# Antibody Fv variants against a DUF3343 domain-containing protein

The Fv covered one face of a DUF3343 domain-containing protein from Eubacteriales: a helix bearing aromatic and basic side chains, the loop leading into it, and a neighbouring acidic loop. Every structure and every effect on binding described here was computed, and none was measured.

Target sequence: MKYIATFYTHFGAFSFHKRLERLGDKSVKLIAAPRKISVSCGTAVSFSQDFAAETMADEDTEAVYLVTDDGFTLIYHNE

Starting Fv: VH: QVQLQESGPGLVKPSETLSLTCTVSGFSLGIRRFHWVRQAPGKGLEWLGVINTEGVTAYNTPFTSRLTISVDTSKNQFSLKLSSVTAADTAVYYCARSEYPYFPHWGQGTLVTVSS VL: EIVLTQSPDFQSVTPKEKVTITCRASQSVGTGLHWYQQKPDQSPKLLIKHASTLQSGIPSRFSGSGSGTDFTLTINSLEAEDAATYYCQQAVSSEATFGQGTKLEIK

Predicted complex (target, then binder):
């Protein structure tokens, strides 16, 4: 499965990318946020590891979407 | 409750390196952001930089050549090193933990004087 | 880069009066403007988050308003313990930026 995380800051995106590399996600990439997703920061992260908020999200993680054939399904939103 | 405490030498000679440690207690670190903020006597608050528990940093632009922030998660500690100090670096140094985008948690601060 | 400019720099105030402090951002920060109180020899204390949300434990005489570029901190019926320096802060353009501060003293 493929996911996209969005962030409040570039620091958050870079931190999440480094975190998932350490967790062994070989597909993780910094990407431009898709136009269909409303974001605070234009940098997002795509990844394949199943999302687990307790180990992956931090205060900078705005939202996480599941990528589907039809678009994006919101699966996590910070507050 | 989260508690932060700064420690380090209160006196540093010009041209040397200022070194401080922030010790965090009251929770497991997790994935958290910690900041250094300083205040020269009689002056306002100046943000220096941030580190998270993964070692990712960002620095205020004027300090990028002199400032290093590091983390030791085994000790629940974050450190600051500021090289080539002058009298202008005399300040109270605070560590703080953010809850983005604001700072509800501050240390008590430690005065560092740069003097011959 | 977003610059935060506070007004006034200094104000001498009488207890029981209403006090207004302003913060102006050089670019819009939406509601991402926060207020701190700092008493002499103390660390800053968060008062108001997101322009208008009172932090837990802060007396109701403090309030905040504004959005975009113009923000106000209001103290209704000032108390002597409110003598302090007040700072606004944003993190939209950088990890953090503070205003220059507004010092309130009691007459």
């Amino acid at each position: 499965m493929k996911y996209i995380a969005t962030f409040y800051t570039h620091f958050g995106a870079f931190s999440f990318h480094k975190r998932l590399e350490r967790l062994g996600d070989k597909s993780v990439k910094l990407i431009a946020a898709p136009r269909k997703i409303s974001v605070s920061c234009g940098t997002a992260v795509s990844f394949s590891q199943d999302f687990a908020a307790e180990t992956m999200a931090d205060e900078d993680t705005e939202a996480v979407y599941l990528v589907t054939d039809d678009g994006f399904t919101l699966i996590y939103h910070n507050e | 409750q989260v508690q932060l405490q700064e420690s380090g030498p209160g006196l540093v000679k010009p041209s040397e390196t200022l070194s401080l440690t922030c010790t965090v207690s009251g929770f497991s670190l997790g994935i958290r952001r910690f900041h250094w903020v300083r205040q020269a006597p009689g002056k306002g608050l100046e943000w220096l930089g941030v580190i998270n528990t993964e070692g990712v940093t960002a620095y205020n632009t004027p300090f990028t050549s002199r400032l290093t922030i590091s983390v030791d998660t085994s000790k629940n500690q974050f450190s600051l090193k500021l090289s080539s100090v002058t009298a202008a670096d005399t300040a109270v140094y605070y560590c703080a933990r953010s809850e983005y985008p604001y700072f509800p948690h501050w240390g008590q601060g430690t005065l560092v004087t740069v003097s011959s | 880069e977003i610059v935060l400019t506070q007004s006034p720099d200094f104000q001498s105030v009488t207890p029981k009066e209403k006090v207004t402090i302003t913060c102006r951002a050089s670019q819009s920060v939406g509601t991402g403007l926060h207020w701190y109180q700092q008493k002499p020899d103390q660390s800053p204390k968060l008062l108001i988050k997101h322009a208008s949300t009172l932090q837990s434990g802060i007396p109701s005489r403090f309030s905040g308003s504004g959005s975009g570029t113009d923000f106000t901190l209001t103290i209704n019926s000032l108390e002597a313990e409110d003598a302090a320096t007040y700072y606004c802060q944003q993190a939209v353009s950088s990890e953090a930026t503070f205003g220059q501060g507004t010092k309130l003293e009691i007459k």

Binder residues carry H: for the heavy chain or L: for the light chain, and residues without a prefix belong to the target. Numbering runs sequentially along each chain and follows no antibody scheme.

In the starting model, H:Val50, H:Asn52, H:Val56 and H:Ala58 of CDR-H2 gathered around Phe11 on the target helix, while H:Glu54 paired with Arg19 and Arg22. In CDR-H1, H:Ile31 lay against Arg19 and Asp58, and H:Arg33 formed a salt bridge with Asp60. CDR-H3 reached the two loops through H:Ser98 and H:Tyr100. Each round was built on the best design so far, called the baseline, and compared with it.

Round 1. H:Glu54Tyr + H:Thr57Met gave lower predicted affinity than the starting Fv, which remained the baseline. H:Glu54 had formed salt bridges with Arg19 and Arg22 and a backbone hydrogen bond with Lys18, whereas H:Thr57 had only grazed Phe11. The variant could not be placed reliably on the target, so its contacts were unknown. Removing the negative charge beside two arginines was a plausible cause, although the two changes were not separated.

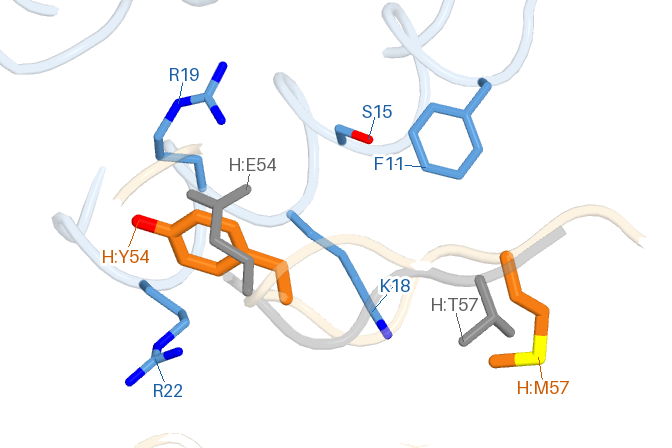
H:Glu54Tyr + H:Thr57Met, with the old side chains in gray, the new ones in orange, and target Phe11, Ser15, Lys18, Arg19 and Arg22 in blue. Each close-up shows one of several predicted models, with close polar atoms joined by dashes; the text follows the consensus of the predictions, so the two can differ.

Round 2. H:Arg32Ser + H:Glu54Pro underperformed in silico and was dropped. H:Arg32 had made only marginal contact with Glu59, and no trustworthy model of the new complex emerged. Proline cannot replace the salt bridges of H:Glu54 and also restricts the backbone, so it may have cost both charge pairing and loop shape. A contribution from the serine could not be excluded.

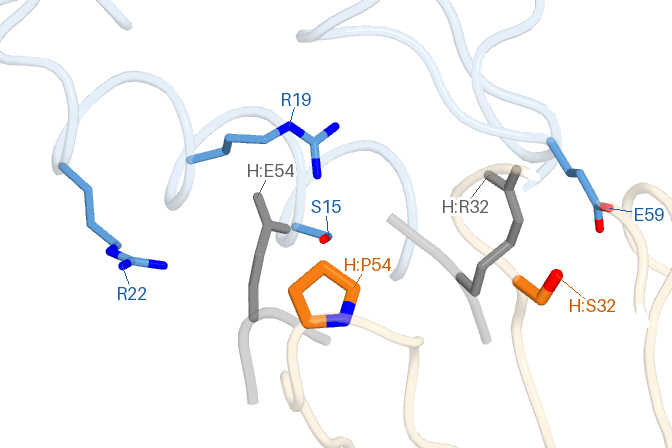
H:Arg32Ser + H:Glu54Pro, shown with target Ser15, Arg19, Arg22 and Glu59.

Round 3. With H:Asn52Asp + H:Glu54Lys, predicted binding was weaker, and the baseline stayed. H:Asn52 had rested on Phe11 and hydrogen-bonded to Ser15, but the variant's binding mode was too uncertain to read. Lysine would be expected to repel Arg19 and Arg22, and aspartate would bring a charge against an aromatic ring. Either could have caused the loss.

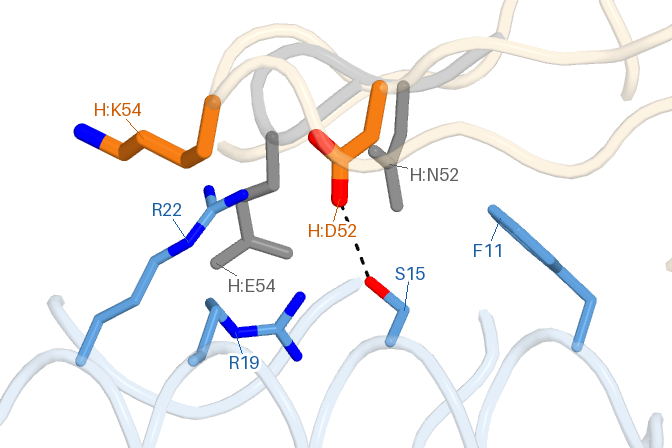
H:Asn52Asp + H:Glu54Lys beside target Phe11, Ser15, Arg19 and Arg22.

Round 4. H:Val56Arg was predicted to impair binding and was not kept. The valine had sat against Phe11 and Ser15, and the arginine variant gave no dependable placement. A long, positive side chain probably fitted poorly where a compact, nonpolar one had met the helix, particularly with Lys18 nearby.

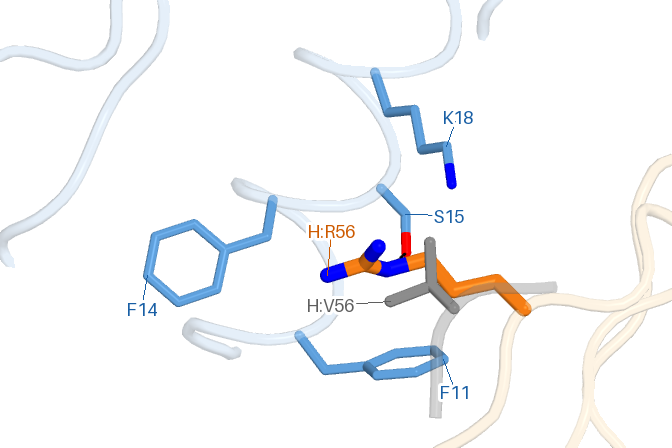
H:Val56Arg with target Phe11, Phe14, Ser15 and Lys18.

Round 5. H:Ala58Met + H:Tyr100Lys gave much higher predicted affinity and became the baseline. Alanine had reached only Phe11, whereas methionine spread across His10, Phe11 and Phe14, a ring-rich patch suited to a flexible, nonpolar side chain. H:Lys100 kept the tyrosine's contact with Tyr8, gave up those with Thr9 and Glu59, and placed a positive charge near the acidic loop. Elsewhere, H:Arg32 and H:Arg33 gained salt bridges to Glu59, while the hydrogen bonds to Ser15 and Lys18 disappeared. Fuller packing and better charge matching may both have helped, and neither change could be credited alone.

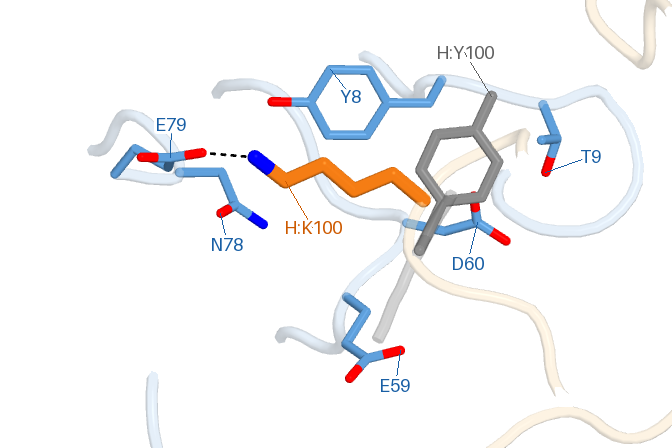
H:Tyr100Lys with target Tyr8, Thr9, Glu59, Asp60, Asn78 and Glu79.

Round 6. H:Arg32Ser + H:Arg97Glu made predicted binding far weaker, and the pair was discarded. Both arginines had formed salt bridges with Glu59, and neither replacement held a lasting contact with the target. H:Arg33 also lost its bridge to Glu59, and H:Lys100 left Tyr8. New contacts at Thr9 and His10 did not compensate. The likely cause was the removal of two positive charges, together with the addition of a negative one, opposite an acidic loop.

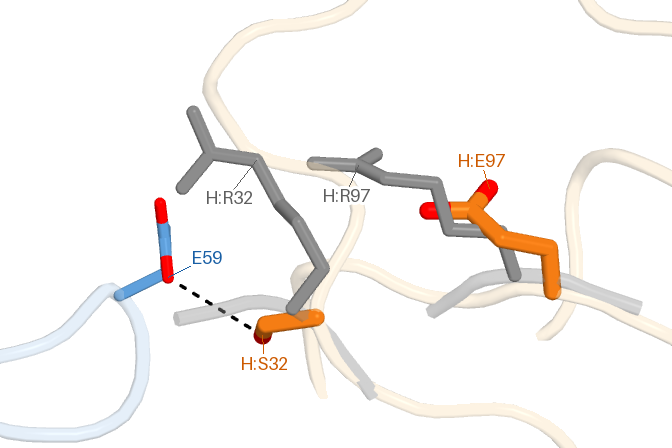
H:Arg32Ser + H:Arg97Glu near target Glu59.

Round 7. H:Glu54Asp lowered predicted affinity sharply, so glutamate was retained. Aspartate still formed salt bridges with Arg19 and Arg22 but no longer packed against Arg19. H:Val56 also came away from Ser15 and Lys18, although H:Asn52 regained its hydrogen bond to Ser15. Charge alone thus appeared insufficient here. Being one methylene shorter, aspartate may have reached the arginines only at the expense of nearby packing.

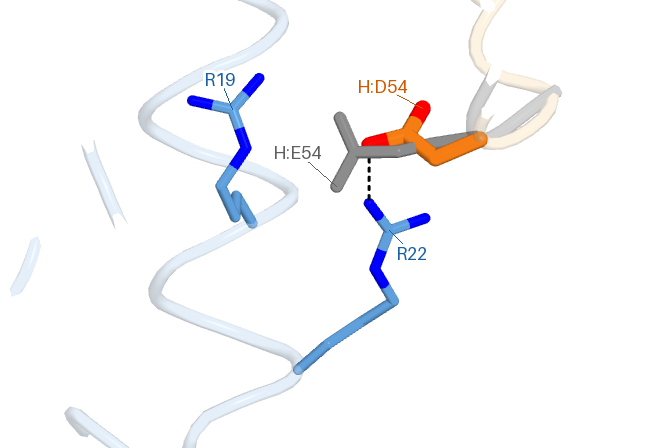
H:Glu54Asp opposite target Arg19 and Arg22.

Round 8. H:Arg33Lys left predicted binding about the same, and the baseline kept its arginine. Lysine preserved the packing against Phe11 and Asp60 and the salt bridge to Asp60. The bridges to Glu59 from this position and from H:Arg97 were lost, which suggested that not every pairing with Glu59 was needed.

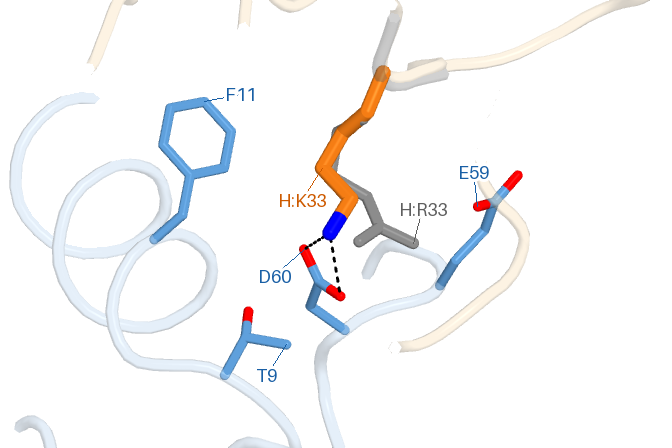
H:Arg33Lys among target Thr9, Phe11, Glu59 and Asp60.

Round 9. L:Ala91Phe outperformed the baseline in silico and was carried forward. This CDR-L3 alanine had only brushed Tyr8, Thr9 and His10. Phenylalanine packed against Thr9 and Phe11, and L:Ser94 gained a contact with His10. The ring probably filled space that the methyl group had left open, extending the nonpolar surface around Phe11 onto the light chain.

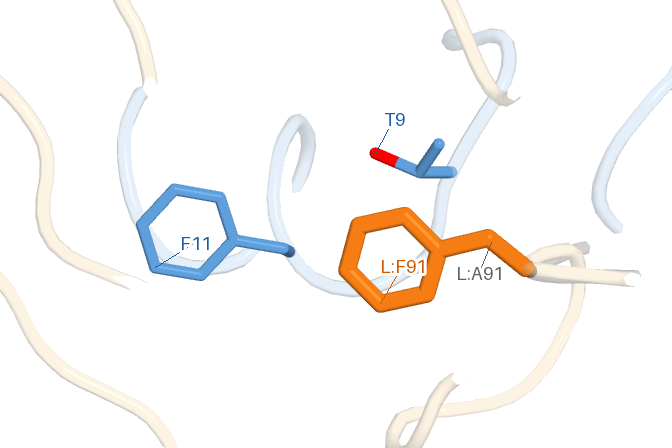
L:Ala91Phe next to target Thr9 and Phe11.

Round 10. For H:Val56Leu + L:Ser93Tyr, predicted affinity was lower, and neither change was adopted. Leucine kept the valine's contacts with Phe11 and Phe14 but exchanged Lys18 for Ser15. The tyrosine, like the serine before it, hardly engaged the target. H:Glu54 stopped packing against Arg19, and H:Met58 against His10. The larger leucine may have disturbed its CDR-H2 neighbours, though its effect was not isolated.

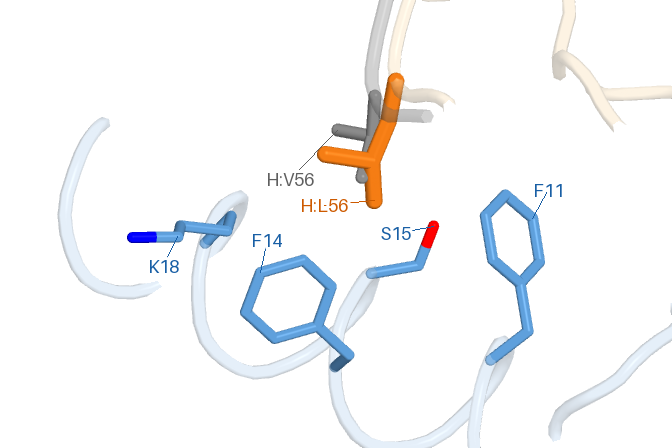
H:Val56Leu with target Phe11, Phe14, Ser15 and Lys18.

Round 11. H:Lys100Met weakened predicted binding, so lysine stayed. Both side chains lay against Tyr8, and the only contact lost was that of H:Ile31 with Arg19. Methionine is similar in length but uncharged, which suggested that the lysine's charge was useful near Glu59, Asp60 and Glu79, even without a direct salt bridge.

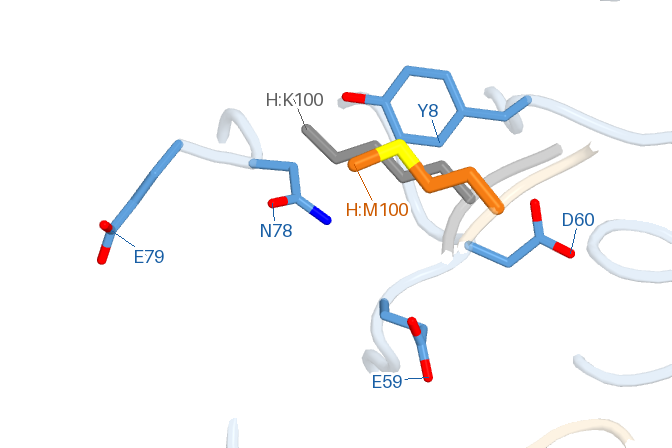
H:Lys100Met with target Tyr8, Glu59, Asp60, Asn78 and Glu79.

Round 12. H:Glu99Lys performed on a par with the baseline in silico and was not taken up. Both residues merely skirted Glu59. Reversing a charge beside an acidic residue might have been expected to help, but this side chain was apparently too loosely engaged for its sign to matter.

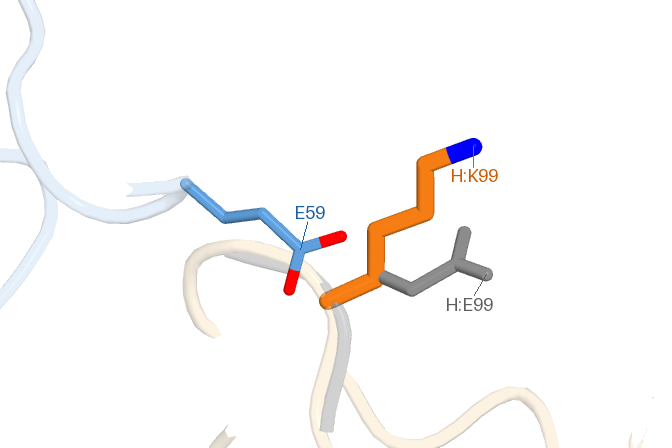
H:Glu99Lys near target Glu59.

Round 13. H:Asn52Glu + L:Phe91Lys was predicted to impair binding severely and was set aside. Glutamate stayed against Phe11 but lost the asparagine's hydrogen bond to Ser15. Lysine gave up the phenylalanine's packing and retained only a faint contact with Thr9. H:Arg32 and H:Arg33 lost their bridges to Glu59, although H:Arg33 gained one to Asp58. Both changes put charges into the largely nonpolar surroundings of Phe11, a probable penalty that could not be divided between them.

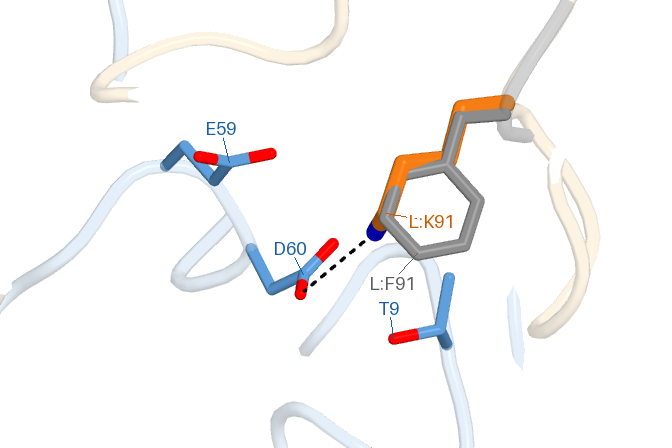
L:Phe91Lys, with the old binder laid onto the new pose, near target Thr9, Glu59 and Asp60.

Round 14. H:Pro101Gly strengthened predicted binding and entered the baseline. Proline had packed against Tyr8, whereas glycine made only glancing contact with Thr9 and Asp60, so local packing did not explain the gain. H:Arg33 added a salt bridge to Asp58, and H:Glu99 moved against Glu59 despite their like charges. A more flexible CDR-H3 may have let the Fv settle better on the acidic loop.

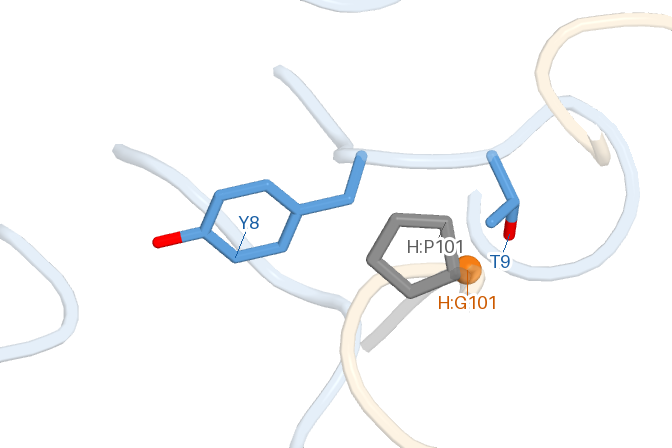
H:Pro101Gly beside target Tyr8 and Thr9.

Round 15. After H:Arg32Gln, predicted affinity was essentially unchanged, and the baseline stood. Arginine had rested on Glu59, which glutamine scarcely reached. H:Arg33 picked up packing against Glu59 while losing its bridge to Asp58, and L:His50 met Tyr8. These shifts may have offset one another.

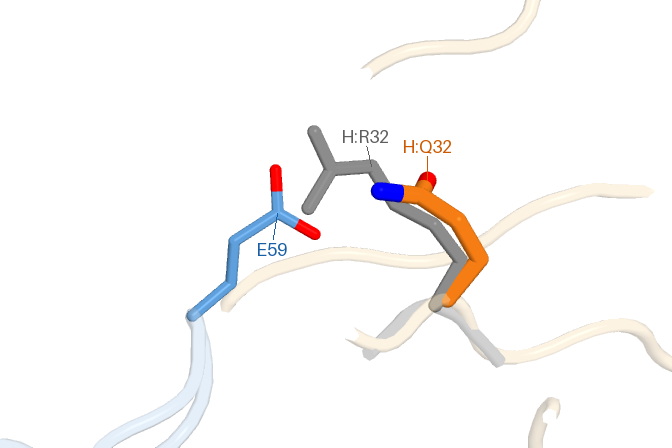
H:Arg32Gln with target Glu59.

Round 16. H:Arg97Met had no clear effect on predicted binding, and arginine was kept. Methionine lost the salt bridge to Glu59 and made no stable target contact. H:Arg32 also left Glu59, and H:Arg33 lost its bridge to Asp58. A neutral residue was thus tolerated at either H:32 or H:97, so the large loss in round 6 probably reflected the double removal, the added acid, or both.

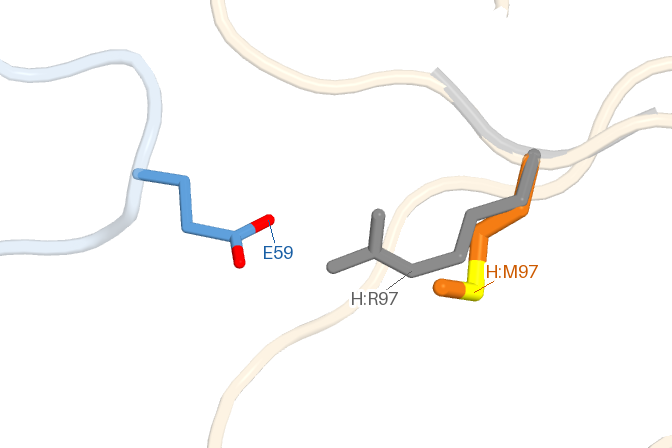
H:Arg97Met near target Glu59.

The best design overall was the baseline set in round 14, carrying H:Ala58Met + H:Tyr100Lys + H:Pro101Gly + L:Ala91Phe. Its predicted affinity was far higher than that of the starting Fv, and its interface was modelled with confidence.

Final Fv: VH: QVQLQESGPGLVKPSETLSLTCTVSGFSLGIRRFHWVRQAPGKGLEWLGVINTEGVTMYNTPFTSRLTISVDTSKNQFSLKLSSVTAADTAVYYCARSEKGYFPHWGQGTLVTVSS VL: EIVLTQSPDFQSVTPKEKVTITCRASQSVGTGLHWYQQKPDQSPKLLIKHASTLQSGIPSRFSGSGSGTDFTLTINSLEAEDAATYYCQQFVSSEATFGQGTKLEIK

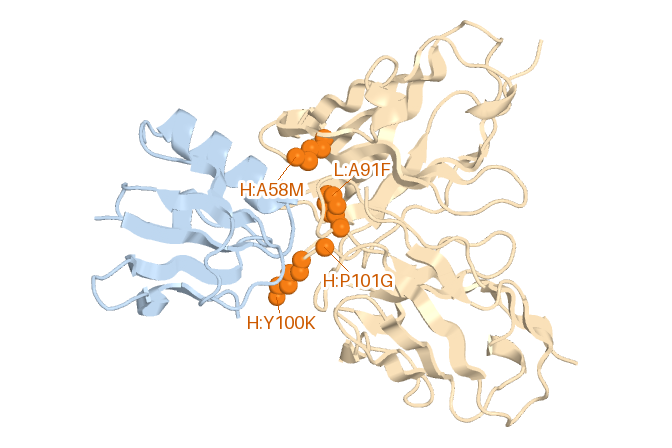
The whole final complex, with the target in pale blue, the Fv in pale orange, and the side chains that differ from the start as orange spheres.

On the target helix, the predictions favored uncharged packing around Phe11 and its neighbours His10 and Phe14. This meant compact valines at H:50 and H:56, an aromatic ring at L:91, and methionine at H:58, although the methionine was only tested alongside another change. H:Asn52 added a hydrogen bond to Ser15. Opposite Arg19 and Arg22, the preferred residue at H:54 was glutamate, apparently for its reach as well as its charge.

At the acidic loop of Asp58, Glu59 and Asp60, the predictions favored a positive binder surface, with arginine or lysine at H:33 and lysine at H:100, next to a flexible glycine at H:101. Either H:32 or H:97 could be neutral, and H:99 accepted either charge. The variants predicted to bind more weakly, several with paired changes, pointed to what to avoid: shortening or removing the acid at H:54, enlarging H:56, adding charges beside Phe11, neutralizing H:100, and replacing several positive charges around Glu59 with neutral or acidic residues.